Client: The target is a DUF2493 domain-containing protein, with this sequence: MRLVVTGGRDYCDTARIWAALDELHARRPVSVLIEGEARGVDARARVWAKRKGIAVDSYPADWSTGLGAGLQRNEAMVYMGNPDFGLVFPGGRGTAHMRQCLIRAGIPFEDVAP

The starting binder is this nanobody: QVQLQESGGGLVQAGGSLRLSCAASGSIISGNENGWYRQAPGKEREFVAAIVEGDDTEYADSVKGRFTISRDNAKNTVYLQMNSLKPEDTAVYYCAVLDFDRGGPLYWGQGTQVTVSS

Consultant: Every structure and binding outcome here is predicted from a model of the two proteins together, and none is measured.

Client: The first trial puts tyrosine in place of Asp56 in the binder's CDR2, numbering sequentially along each chain. What happens?

Consultant: It ranks far lower. Asp56 forms salt bridges with the target's Arg9 and Arg39, whereas the variant has no reliable binding position. Tyrosine removes the negative charge and adds a large ring, either of which could spoil the fit. The starting design remains the parent sequence, the best so far and the basis for each comparison.

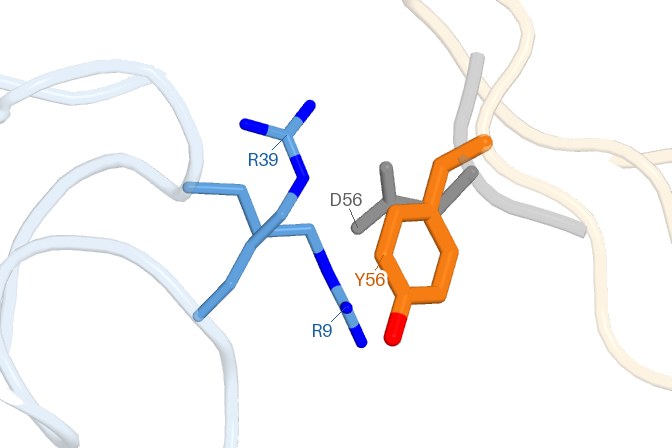
Tyrosine in place of Asp56, overlaid on the parent pose, with the old side chain gray, the new one orange and target Arg9 and Arg39 blue. Throughout, dashed lines are the polar contacts of just the one model drawn; a bond that most other predictions lack is treated as absent in the text.

Client: What about glycine in place of Leu98, in CDR3?

Consultant: The ranking is essentially unchanged, so the parent sequence stays. Leucine rests against target Leu67, which glycine hardly reaches, and a hydrogen bond from binder Asn32 to target Arg93 also disappears. Neither contact seems essential in this setting.

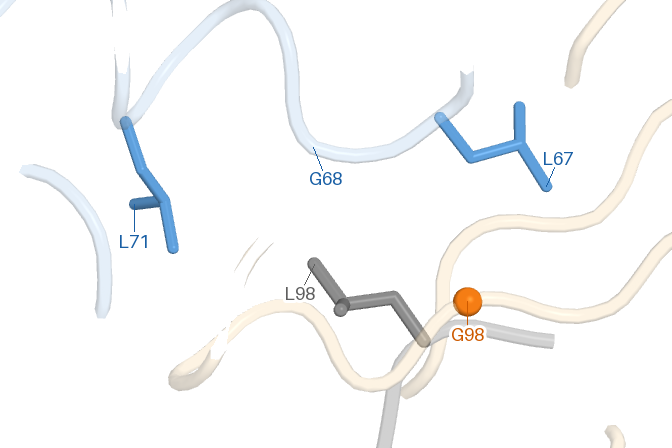
Glycine in place of Leu98, with target Leu67, Gly68 and Leu71.

Client: Next come alanine in place of Gly31 and glutamate in place of Gly35 in CDR1, with aspartate in place of Ala96 in CDR3.

Consultant: That combination is computed to be highly unfavorable. In the parent sequence, Gly31 grazes target Arg93, while Gly35 skirts target Leu67 and Ala96 sits against it. The variant cannot be placed with confidence. Crowding acidic groups around a hydrophobic leucine is a plausible cause, although no single change can be blamed.

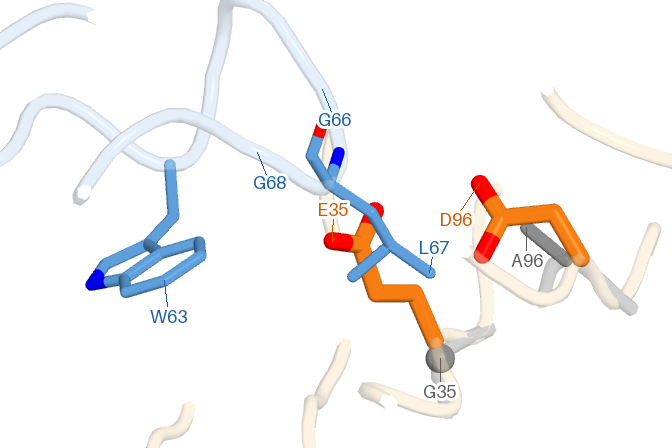
Glutamate in place of Gly35 and aspartate in place of Ala96, overlaid on the parent pose with target Trp63, Gly66, Leu67 and Gly68.

Client: And threonine in place of Glu33, arginine in place of Gly35 and isoleucine in place of Leu98, across CDR1 and CDR3?

Consultant: This is expected to be a much weaker binder. Glu33 lies against target Trp63 and Leu67 and hydrogen-bonds to the backbone of Gly68, but no dependable pose emerges after the changes. Threonine may be too short for that bond, or arginine too large for the space near Leu67. The trial cannot separate these effects from that of isoleucine.

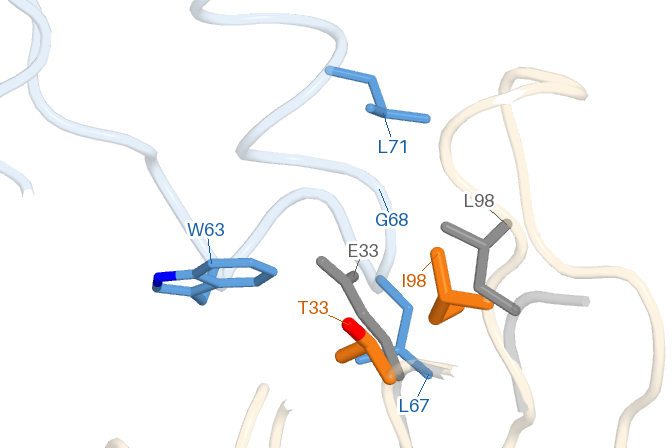
Threonine in place of Glu33 and isoleucine in place of Leu98, overlaid on the parent pose with target Trp63, Leu67, Gly68 and Leu71.

Client: How does glutamine in place of Asn34, in CDR1, fare?

Consultant: It ranks about level with the parent sequence and is not kept. Both amides only brush target Leu67, so the extra length appears to offer nothing.

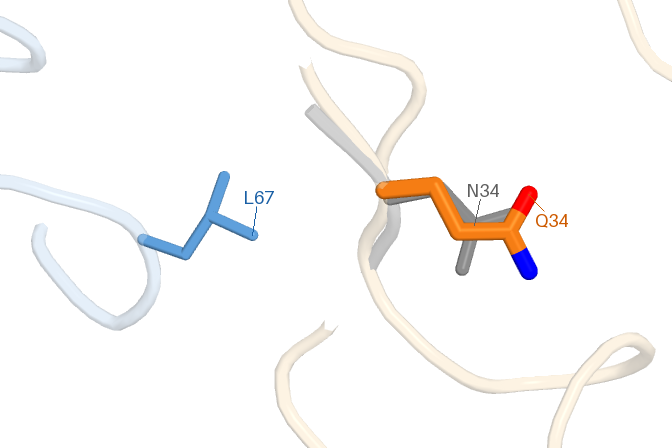
Glutamine in place of Asn34, with target Leu67.

Client: Another trial has leucine in place of Asn34, alanine in place of Glu58 in CDR2 and isoleucine in place of Phe100 in CDR3.

Consultant: Together they rank far lower. Asn34 makes little contact, but Glu58 leans on target Trp63, and Phe100 fits against target Leu71 and Arg93. The variant's placement is uncertain. Shortening the glutamate and losing the aromatic ring could remove useful packing, though the individual costs are unknown.

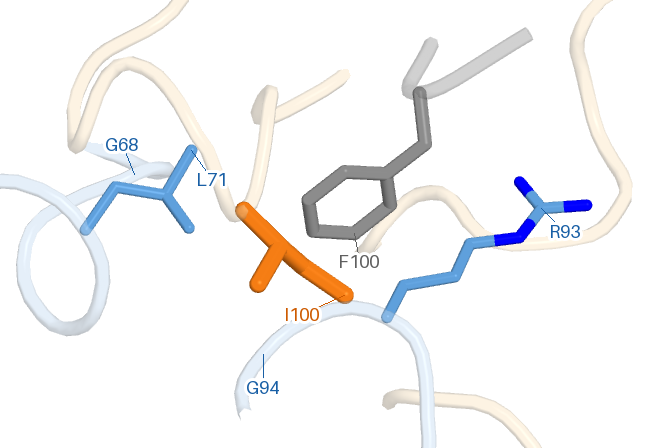
Isoleucine in place of Phe100, overlaid on the parent pose with target Gly68, Leu71, Arg93 and Gly94.

Client: What of isoleucine in place of Val52 in CDR2, with alanine in place of Arg102 and asparagine in place of Gly104 in CDR3?

Consultant: The set is computed to be favorable, and all three changes enter the parent sequence. Ile52 keeps valine's contact with target Trp63, perhaps covering the ring better with its extra carbon. Asn104 reaches target Leu71, where glycine had no lasting contact, and binder position 102 has no steady partner before or after. Which change helps cannot be told from this trial.

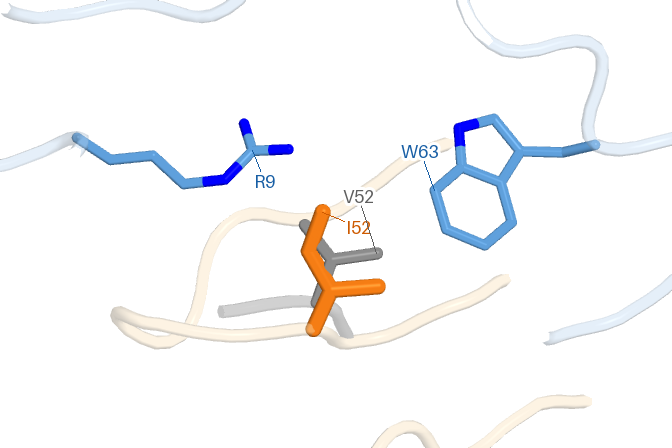
Isoleucine in place of Val52, with target Arg9 and Trp63.

Client: How about aspartate in place of Ala50, in CDR2?

Consultant: A much weaker binder is expected. Alanine sits at the edge of target Leu67, and with aspartate there is no convincing pose. A carboxylate in this hydrophobic neighborhood would probably shed water without gaining a charged partner.

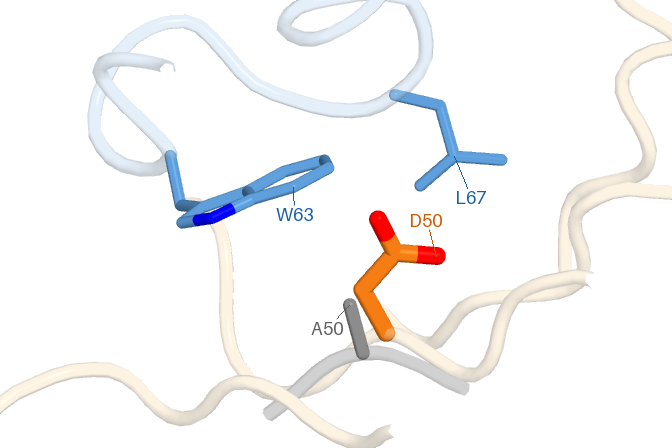
Aspartate in place of Ala50, with target Trp63 and Leu67.

Client: Then there are glutamine in place of Gly54 in CDR2, and aspartate in place of Phe100 and tyrosine in place of Asp101 in CDR3.

Consultant: These are computed to be strongly unfavorable. Gly54 hydrogen-bonds through its backbone to target Arg39, Phe100 lies against target Leu71 and Arg93, and Asp101 forms a salt bridge with that same Arg93. The variant has no trustworthy pose. Its changes put backbone fit, packing and charge pairing at risk together, so any could contribute.

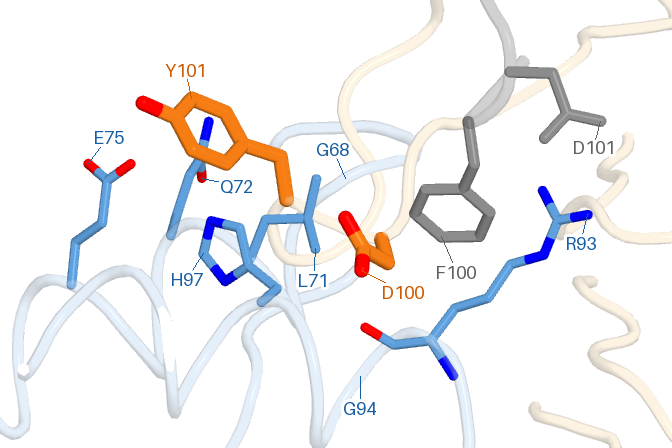
Aspartate in place of Phe100 and tyrosine in place of Asp101, overlaid on the parent pose with target residues including Leu71, Glu75 and Arg93.

Client: What does arginine in place of Gly31 do in CDR1?

Consultant: It ranks lower. Where glycine made only glancing contact, Arg31 forms a backbone hydrogen bond to target Arg93, but also brings its positive charge close to that arginine. Repulsion may outweigh the bond.

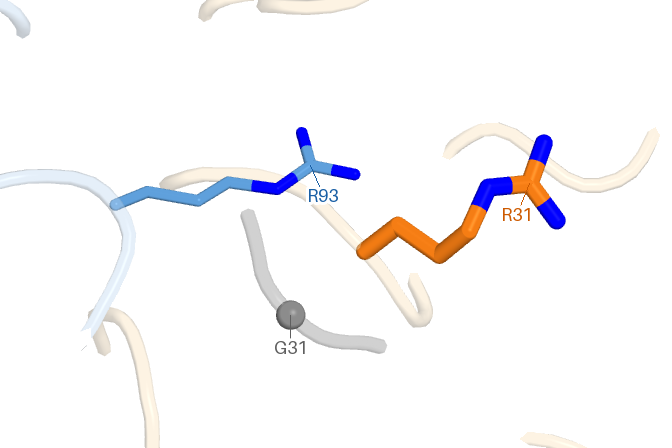
Arginine in place of Gly31, with target Arg93.

Client: And arginine in place of Pro105, in CDR3?

Consultant: This variant is expected to be a stronger binder and becomes the parent sequence. Neither residue touches the target consistently, so contacts do not explain the gain. Removing proline's backbone restriction might let the loop settle differently, but that is conjecture.

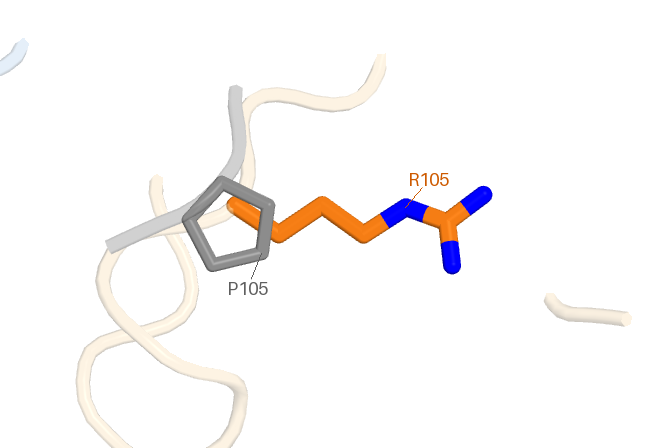
Arginine in place of Pro105, with no target residue near enough to draw.

Client: What follows from tryptophan in place of Val97, also in CDR3?

Consultant: The change is computed to be unfavorable. Both residues have only marginal contact with target Leu67, which leaves the result unexplained. The bulky ring may disturb the nanobody's own packing.

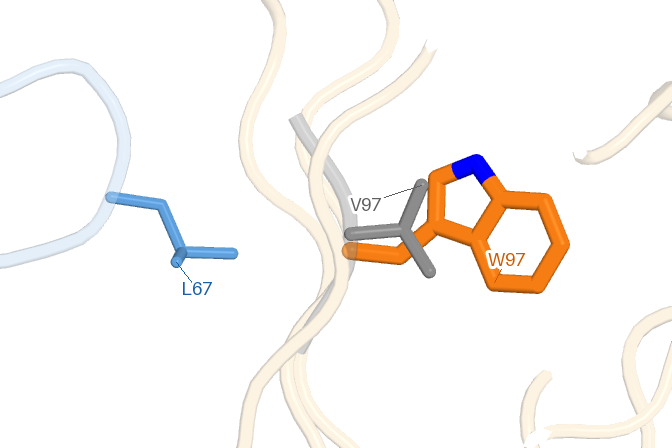
Tryptophan in place of Val97, with target Leu67.

Client: How does methionine in place of Glu53, in CDR2, compare?

Consultant: It ranks much lower. Glu53 lies along target Gly92 and Arg93 and hydrogen-bonds to the backbone of Arg93 and Gly94. Methionine touches target Leu71, Arg93 and Gly94 without making those bonds. Binder Asp56 gains packing against target Arg9, but binder Gly31 and Gly54 lose backbone bonds that this parent sequence makes to target Arg93 and Arg39, respectively, and binder Asn104 leaves Leu71. Nonpolar contact seems a poor substitute for glutamate's hydrogen bonding.

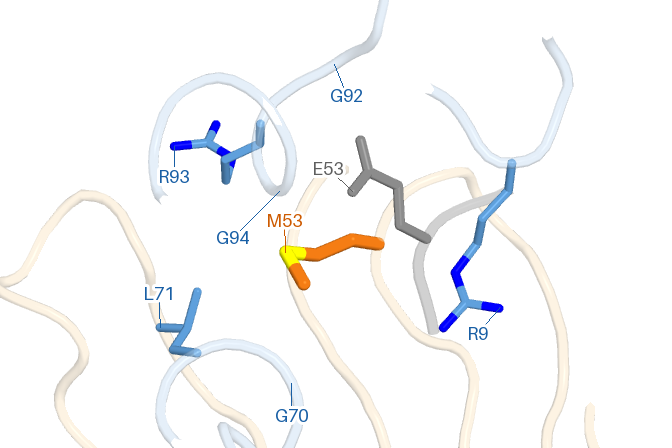
Methionine in place of Glu53, with target residues including Leu71, Gly92, Arg93 and Gly94.

Client: What about glutamate in place of Asp56?

Consultant: That is expected to be a weaker binder. Glutamate preserves the salt bridges to target Arg9 and Arg39 and rests against both, while binder Gly31 loses its backbone bond to target Arg93. Charge alone appears insufficient, since a longer side chain may shift the surrounding fit.

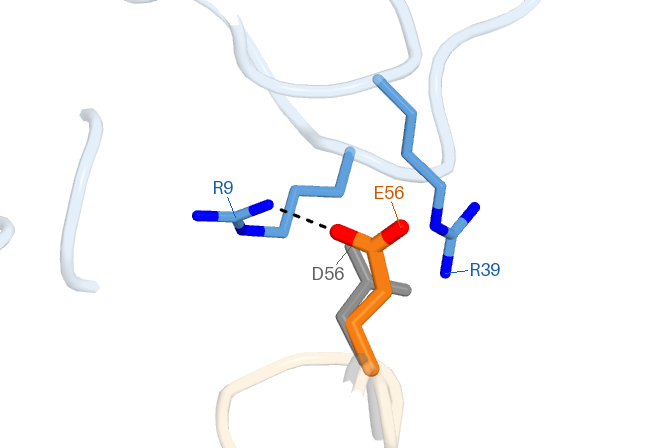
Glutamate in place of Asp56, with target Arg9 and Arg39.

Client: And glycine in place of Asn104, the residue this CDR3 position started with?

Consultant: It ranks higher and is carried into the parent sequence. Position 104 gives up its contact with target Leu71, but binder Leu98 now meets that leucine, and framework Phe47 reaches target Gly66. Binder Gly31 loses its bond to target Arg93, and binder Glu33 its packing against target Trp63 and Leu67. Glycine's flexibility may allow a better overall fit. This also suggests that the earlier joint gain came from Ile52, Ala102 or both.

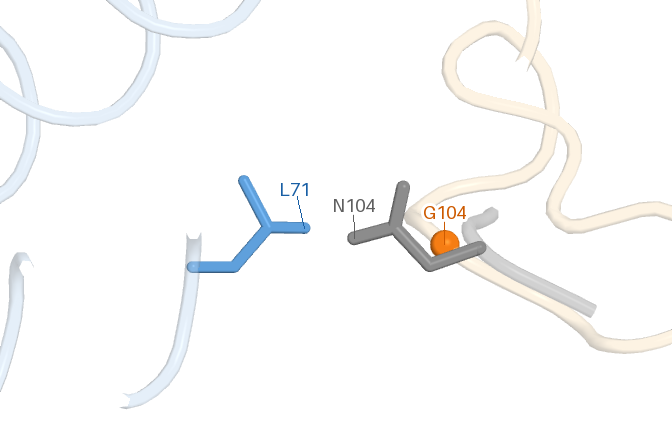
Glycine in place of Asn104, with target Leu71.

Client: What happens with serine in place of Glu53?

Consultant: It is computed to be very unfavorable. The hydrogen bonds to the backbone of target Arg93 and Gly94 vanish, and serine only skims that stretch and Arg9. The binder's new Phe47 and Leu98 contacts go too, although its Glu33 regains its packing and its Tyr37 bonds to the backbone of target Trp63. Serine is polar but probably too short, so with the methionine result this points to a need for both reach and hydrogen-bond acceptors.

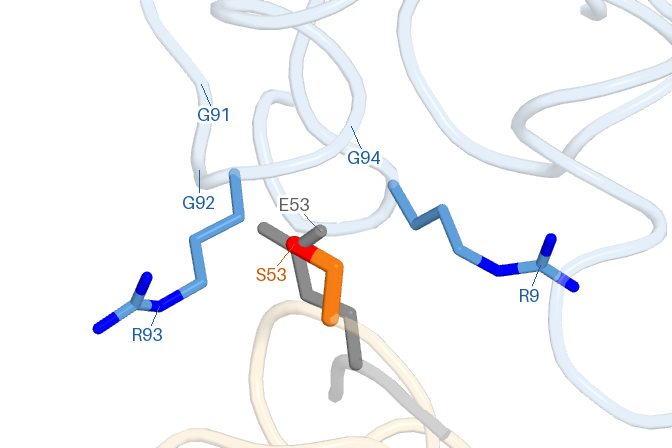
Serine in place of Glu53, with target Arg9 and Gly91 through Gly94.

Client: And serine in place of Asp56?

Consultant: The variant ranks far lower. Serine touches target Arg9 but cannot form aspartate's salt bridges with Arg9 and Arg39, and binder Leu98 parts from target Leu71. Both neutral replacements at position 56 cost more than glutamate does, suggesting that charge matters most and length next.

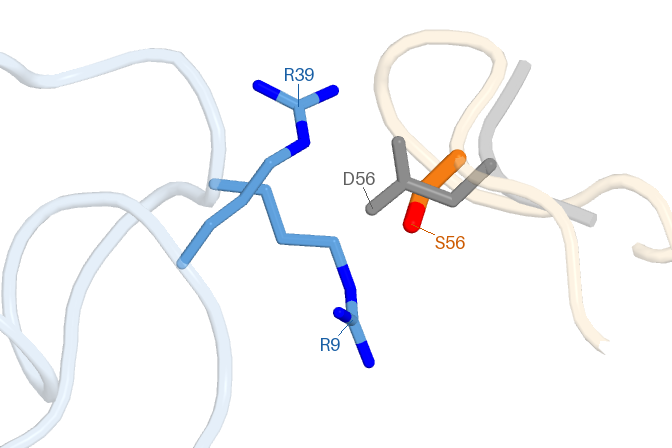
Serine in place of Asp56, with target Arg9 and Arg39.

Client: Which design comes out best overall?

Consultant: The one with isoleucine in place of Val52, alanine in place of Arg102 and arginine in place of Pro105. It ranks far higher than the start, and its interface is predicted with confidence.

Its sequence is: QVQLQESGGGLVQAGGSLRLSCAASGSIISGNENGWYRQAPGKEREFVAAIIEGDDTEYADSVKGRFTISRDNAKNTVYLQMNSLKPEDTAVYYCAVLDFDAGGRLYWGQGTQVTVSS

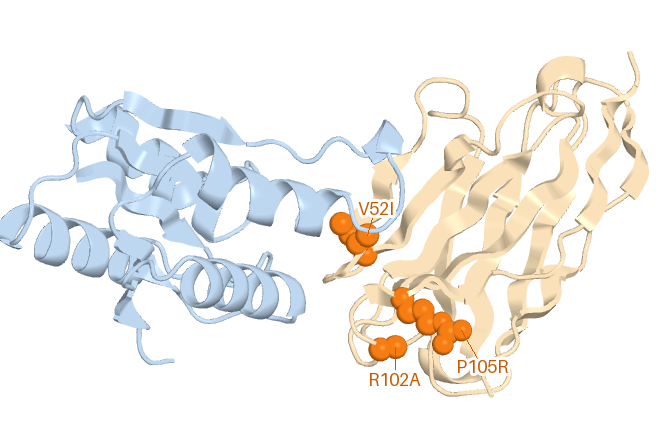
The whole final complex, with the target pale blue, the binder pale orange and side chains that differ from the start as orange spheres.

Client: So what does this target want from a binder?

Consultant: The predictions favor acidic side chains of suitable length in CDR2: Asp56 to pair with target Arg9 and Arg39, and Glu53 to reach the backbone of target Arg93 and Gly94. Binder Gly54 bonds to Arg39 and binder Asp101 pairs with Arg93, though neither is tested alone.

They also favor close packing around target Trp63, Leu67 and Leu71. The binder's Phe47, Ala50, Ile52 and Glu58 meet the tryptophan, while its Tyr37, Leu98, Phe100 and Leu106 cover the leucines, although Leu98 appears dispensable in the starting design. In CDR3, Gly104 and Arg105 are preferred even without steady target contact.

The changes predicted to be worth avoiding in the binder are neutralizing position 53 or 56, lengthening Asp56, or placing aspartate at 50, tryptophan at 97 or arginine at 31, beside the target's positively charged Arg93.